How does a binder grip a surface where greasy strand side chains and exposed backbone sit right beside a run of glutamates? That was the problem this site on a DUF3859 domain-containing protein posed for a nanobody. All structures and outcomes here were computed, not measured.

Target sequence: MSFIRSCISRSVFLLGAGVAVAAQAEVRIDGPIEYGVFESRYQDFQPGERVLTRSEQNIQQTTEVPAKLGTKFGMRYQLSGKQEGDTPLTLLYLTPGVVTPDGQRHDKFEVVQKLVPGAPTDVMAYEFTEPHEVVKGEWRLMVFQGDRLLAEKSFDVR

Starting nanobody: QVQLVESGGGLVRPGGSLRLSCAASGSIFSIKFMGWYRQAPGKQRELVARIGTYGYTNYADSVKGRFTISRDNAKNAVYLQMNSLKPEDTAVYYCNADVGPGIDEEYWGQGTQVTVSS

Numbering is sequential along each chain, not an antibody scheme. Mutated residues are always the binder's, and the residues they contact are the target's. The parent sequence means the best design up to that point.

The first variant carried P101→L and I103→G in CDR3. The proline had rested on target F109, V111 and Y126, and the isoleucine on V111. The predicted outcome for engagement was an improvement, and this became the parent sequence. In a shifted pose, L101 lay against Y93, V111 and Y126, binder G100 paired with the backbone of E127, and binder K32 hydrogen-bonded to Y126. A more flexible loop probably fitted the target strand better.

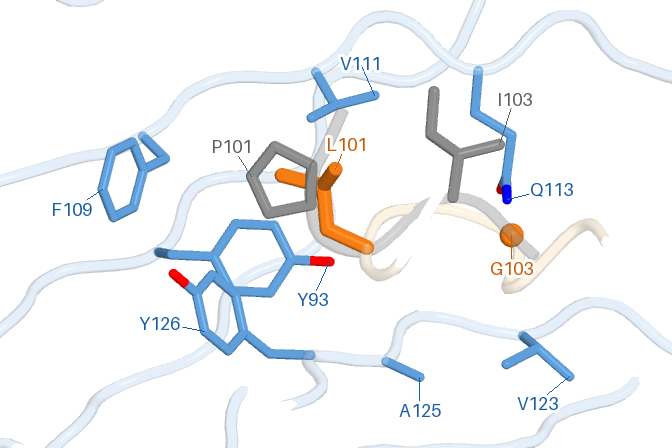
P101→L and I103→G near target Y93, V111 and Y126, with old side chains gray, new ones orange and target residues blue. Throughout, dashed lines are the polar contacts of just the one model drawn; some don't hold up in repeat predictions, and the text doesn't count them.

Next came F33→L, T53→V, L101→P and G102→N. F33 in CDR1 had touched T129, and L101 the hydrophobic patch around V111. The backbone of T53 in CDR2 had bonded to E130, and that of G102 to Y93 and A125. Predicted affinity fell. L33 and V53 preserved their contacts, but CDR3 lost its backbone bonds, which suggests the trouble lay there.

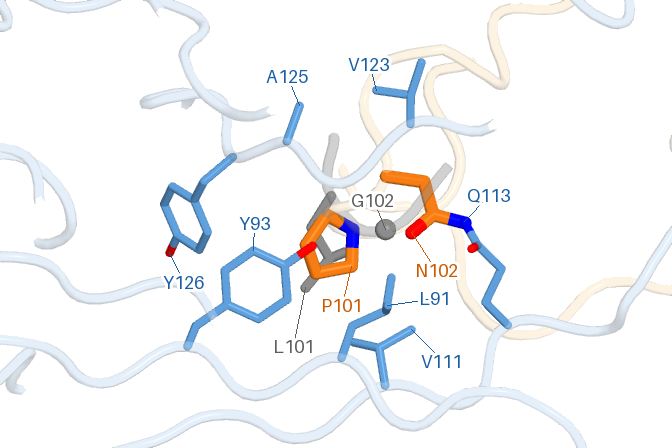
G102→N and L101→P near target Y93, V111 and A125.

F33→P, Y56→L, L101→Y and G102→Q altered the T129 contact, the CDR3 tip, and a CDR2 tyrosine lying on L69, E130 and P131. The modelled effect on binding was strongly detrimental. No reliable pose emerged, so contacts cannot explain the loss.

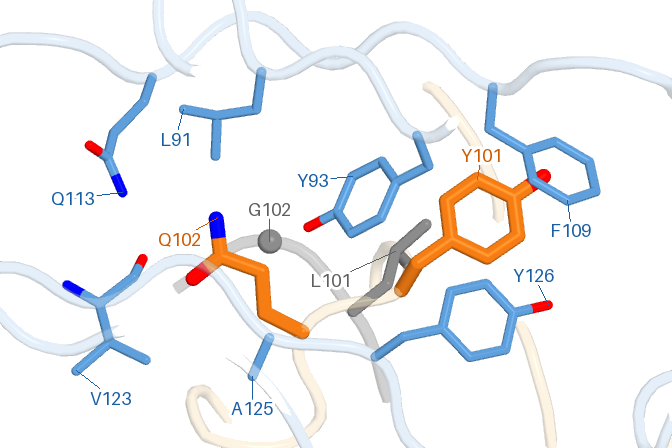
G102→Q and L101→Y with target Y93, F109 and A125.

Another variant combined G52→R, D104→K and E106→F. G52 had grazed E130, D104 had formed a salt bridge with K72, and E106 had hydrogen-bonded to Y42. The complex was predicted to form far less readily. Its geometry was uncertain, though a lysine facing target K72 could plausibly be repelled.

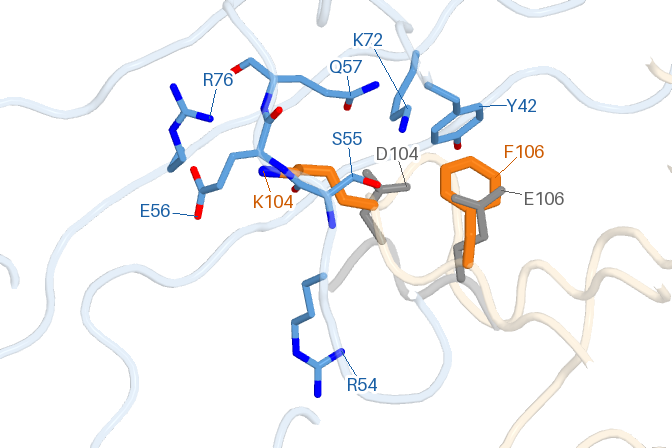
D104→K and E106→F laid onto the earlier pose, near target Y42 and K72.

K32→E and Y54→E came with F33→L and L101→I, at the T129 and V111 contacts. K32 had bonded to Y126 and the E127 backbone and paired with E133, while Y54 had covered target T100, P101, E130 and H132. Relative to the parent sequence, predicted binding dropped sharply. The binder could not be placed with confidence, perhaps because the new carboxylates faced an already acidic surface.

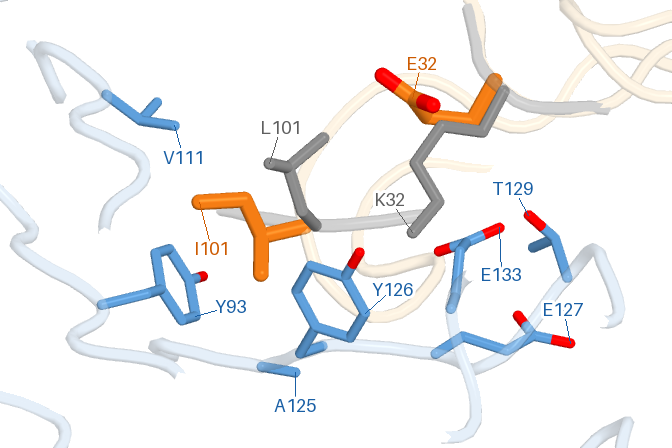
L101→I and K32→E laid onto the earlier pose, near target V111, Y126 and E133.

F33→L, T53→L and N58→I followed. F33 had leaned on T129, T53 had bonded to E130 through its backbone, and N58 had no lasting partner. The computed outcome was an improvement, and all three were carried forward. The local contacts persisted while the pose shifted, bringing binder W108 against Y42. The contacts do not reveal which mutation helped.

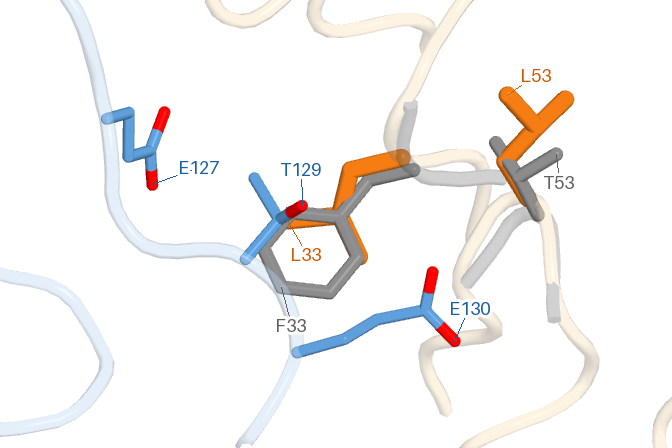
F33→L and T53→L near target E127, T129 and E130.

L33→I and G102→K changed the leucine on T129 and the glycine bonded to Y93 and A125. Expected affinity fell steeply. I33 still reached T129, but K102 traded the backbone bonds for contact with V111, and binder D104 lost its salt bridge to K72. The lysine probably held the loop away from the strand.

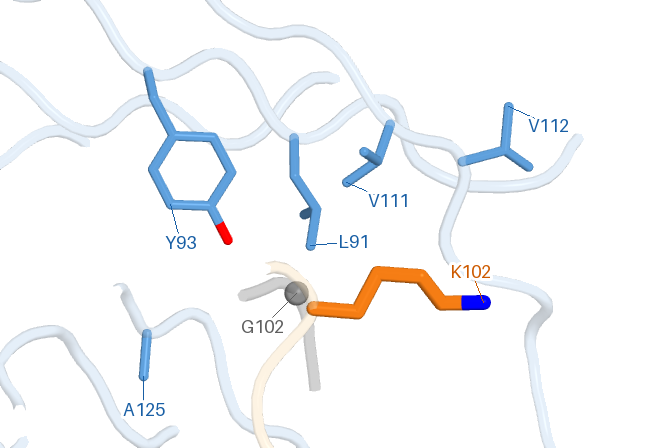
G102→K near target Y93, V111 and A125.

Y54→G and G100→P replaced the ring covering target T100, P101, E130 and H132, and the glycine paired with E127. The predicted effect was very unfavorable. G54 retained only the backbone bond to E130, and P100 touched E127 without bonding. Either could have hurt, since glycine has no side chain to bury and proline has no amide hydrogen to donate.

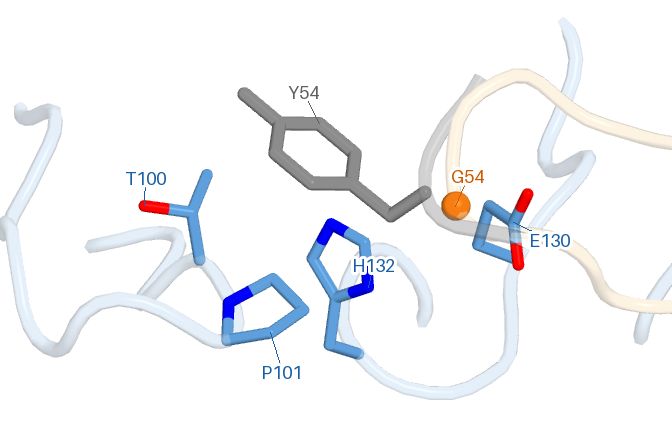
Y54→G near target T100, P101, E130 and H132.

L33→D and G102→S again changed the partners of T129 and of Y93 and A125. The modelled complex formed much less readily. D33 gained a hydrogen bond to T129, but the pose moved and the backbone bonds at binder positions 100 and 102 disappeared. Even serine may have been too large, although the added negative charge could also have contributed.

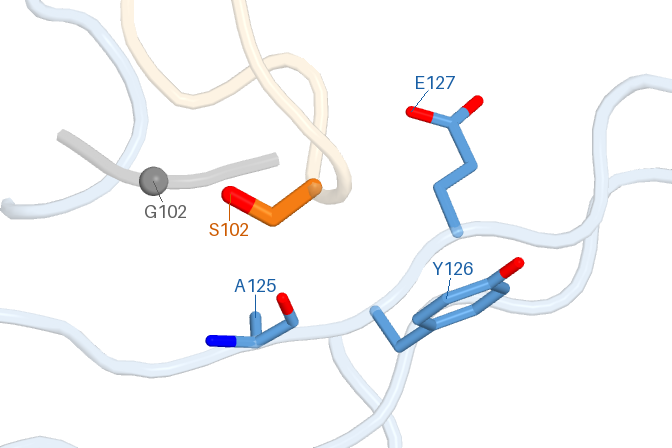
G102→S near target A125, Y126 and E127, with the old binder laid onto the new pose.

R50→I, G100→K, L101→Y and E106→Y came together. R50 had brushed E127, G100 had paired with its backbone, L101 had sat on the hydrophobic patch, and E106 had touched Y42. This variant greatly reduced predicted binding. In a shifted pose, Y101 met F109, V111 and Y126, and Y106 met L52 and R54, but K100 had no stable partner. The new packing apparently did not compensate for the lost backbone pairing.

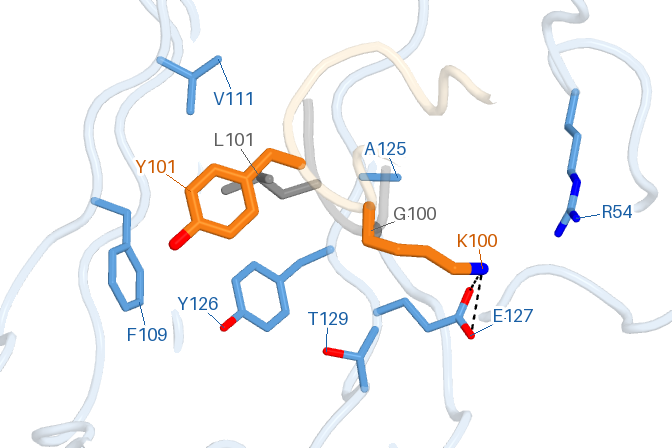
L101→Y and G100→K near target F109, V111, Y126 and E127.

R50→N, G55→A, L101→Y and Y107→F were tried next. R50 had skimmed E127, the G55 backbone had bonded to E130, L101 had touched Y93, V111 and Y126, and Y107 had no regular contact. The outcome for predicted engagement was a gain, making this the parent sequence. Binder K32 now also packed against E133, yet A55 lost the backbone bond and Y101 touched only V111. These contacts do not readily explain the gain.

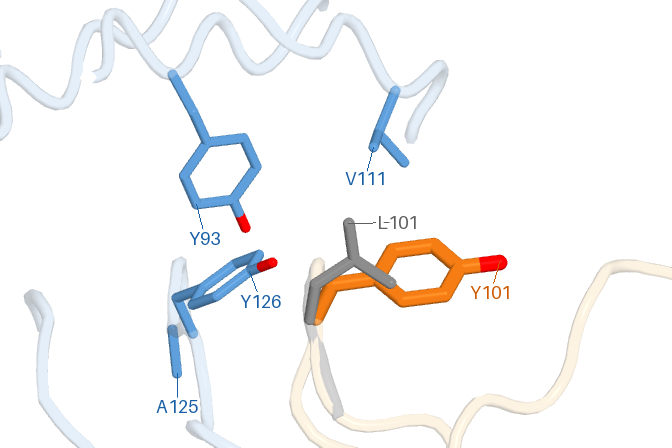
L101→Y near target Y93, V111 and Y126.

L53→I, G102→A and D104→Y affected the backbone bonds to E130, Y93 and A125 and the salt bridge to K72. Computed affinity fell a long way. I53 kept its bond, but A102 merely touched Q113, and Y104 only grazed L52 and V123. Losing the CDR3 polar anchors was the likely cause.

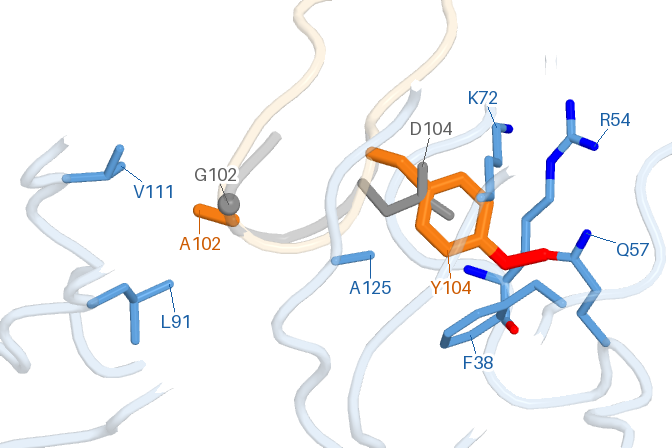
D104→Y and G102→A near target K72, V111 and A125.

D98→R, D104→F and E105→G removed acids from CDR3. Both aspartates had sat near the like-charged E127, D104 had also paired with K72, and E105 had no consistent partner. The effect on predicted binding was detrimental. R98 formed a salt bridge with E127, but F104 lost steady contact with the target. The new ion pair may have been worth less than what D104 had provided.

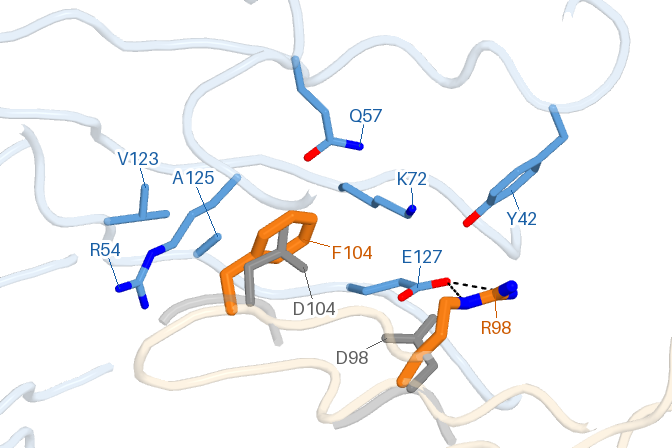
D104→F and D98→R near target K72, A125 and E127.

Y56→T, G100→T, Y101→R and G102→A changed the ring on L69, E130 and P131, along with the stretch contacting E127, V111, Y93 and A125. The complex was expected to form far less readily. T56 maintained its contacts and A102 still paired with A125, but the pose shifted and the loop's bonds to Y93 and E127 were gone. Partial strand pairing seemed insufficient, even with R101 bonding to Y126.

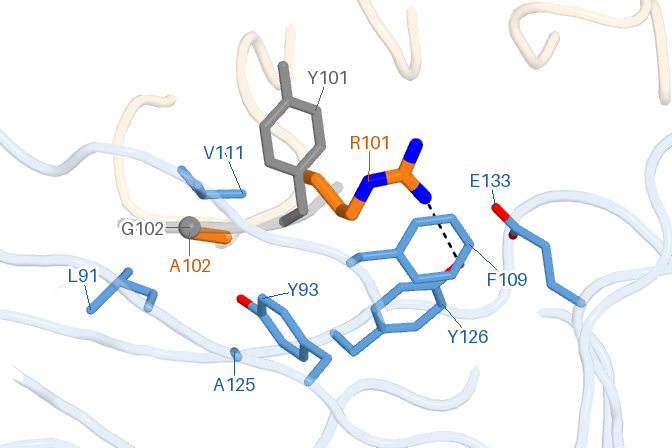
G102→A and Y101→R near target Y93, A125 and Y126.

G52→L and G103→Y replaced glycines that had lightly touched E130 and the Q113 and V123 surface, respectively. Modelled binding was greatly reduced. There was no trustworthy pose, so crowding by the larger side chains is only a guess.

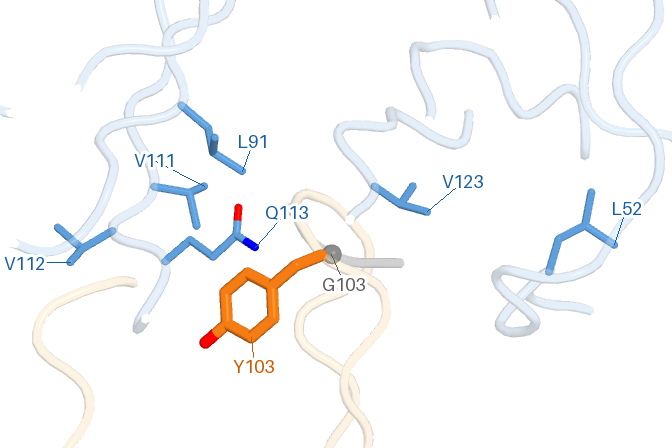
G103→Y with target V111, Q113 and V123.

L33→Y, Y54→G and F107→Y altered the T129 contact, the ring lying on target T100, P101, E130 and H132, and a position without a steady partner. The predicted outcome was a large loss. No dependable structure resulted, but the earlier variant containing Y54→G also fared badly, which suggests the ring mattered.

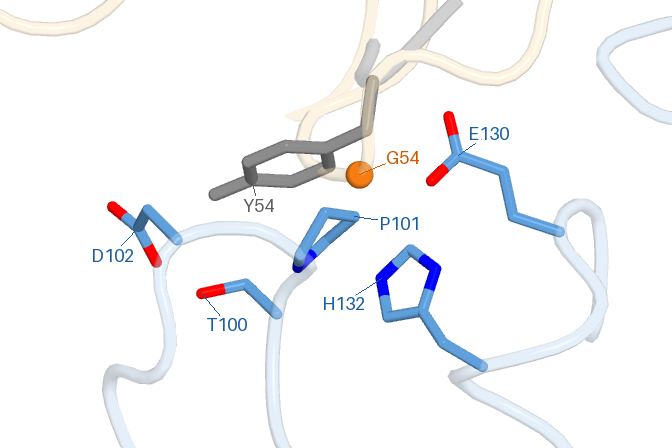
Y54→G with target T100, P101 and H132.

K32→N, L53→N, D98→Y and G103→W made up another variant. K32 had engaged Y126, E127, T129 and E133, L53 had bonded to E130, D98 had neighbored E127, and G103 had skimmed Q113 and V123. Predicted affinity dropped heavily. Y98 hydrogen-bonded to E127 and W103 lay on Q113 and V116, but N32 retained only T129. A short, neutral amide probably could not replace the lysine's reach and charge.

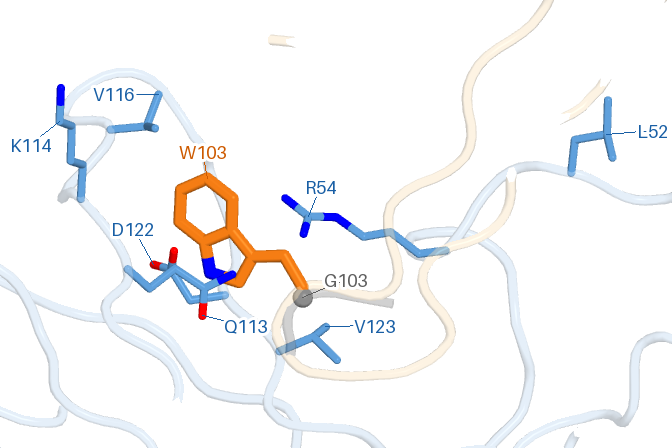
G103→W near target Q113, V116 and V123.

Y101→R and G102→N replaced the tyrosine on V111 and the glycine bonded to Y93 and A125. The computed effect on binding was severely detrimental. R101 lay against F109 and Y126, and N102 against L91 and V111, while the backbone bonds at binder positions 100 and 102 vanished. Side-chain contact again appeared a poor substitute for backbone pairing.

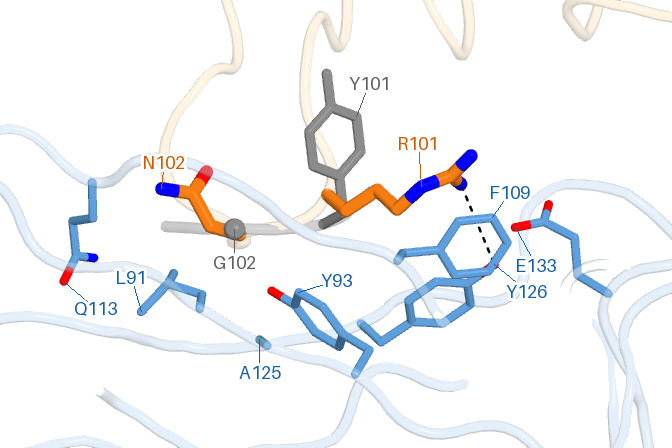
G102→N and Y101→R near target L91, Y93, F109 and Y126.

The best design overall carried F33→L, R50→N, T53→L, G55→A, N58→I, P101→Y, I103→G and Y107→F. It was predicted to bind far better than the starting nanobody, with a confidently modelled interface.

Its sequence: QVQLVESGGGLVRPGGSLRLSCAASGSIFSIKLMGWYRQAPGKQRELVANIGLYAYTIYADSVKGRFTISRDNAKNAVYLQMNSLKPEDTAVYYCNADVGYGGDEEFWGQGTQVTVSS

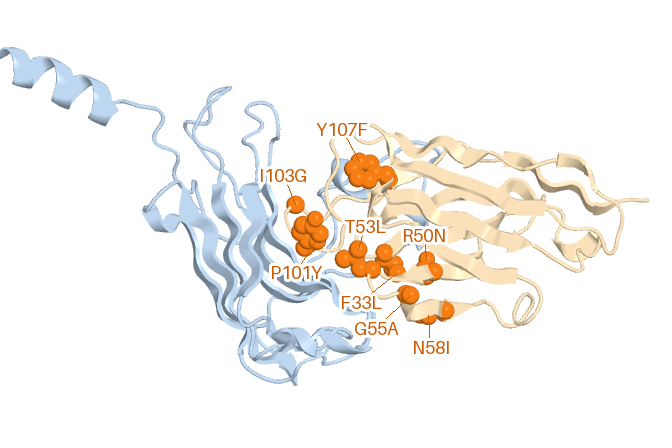
The whole final complex, with the target pale blue, the binder pale orange, and side chains that differ from the start as orange spheres.

The predictions favored a binder whose CDR3 backbone lay directly along the target strand, with G100 bonding to E127 and G102 to Y93 and A125. Every variant that replaced either glycine lost ground, though always alongside other mutations. Between them, leucine or tyrosine at binder position 101 suited target V111, and the favored designs had glycine at 103.

Around that core, the models preferred binder K32 reaching E133, binder D104 pairing with K72, and tyrosines at 54 and 56 covering the surface around E130. Leucine at 33 served against T129, while position 53 bonded through its backbone with several different side chains. In the framework, binder R45 and W108 rested on target F45, and binder Y94 on target P47.

The predictions argued against side chains at binder positions 100 and 102, bulk at 52 or 103, and removal of K32, Y54 or D104. New acids facing the target's glutamates also appeared only in losing variants, and extra side-chain contacts never made up for broken CDR3 backbone pairing.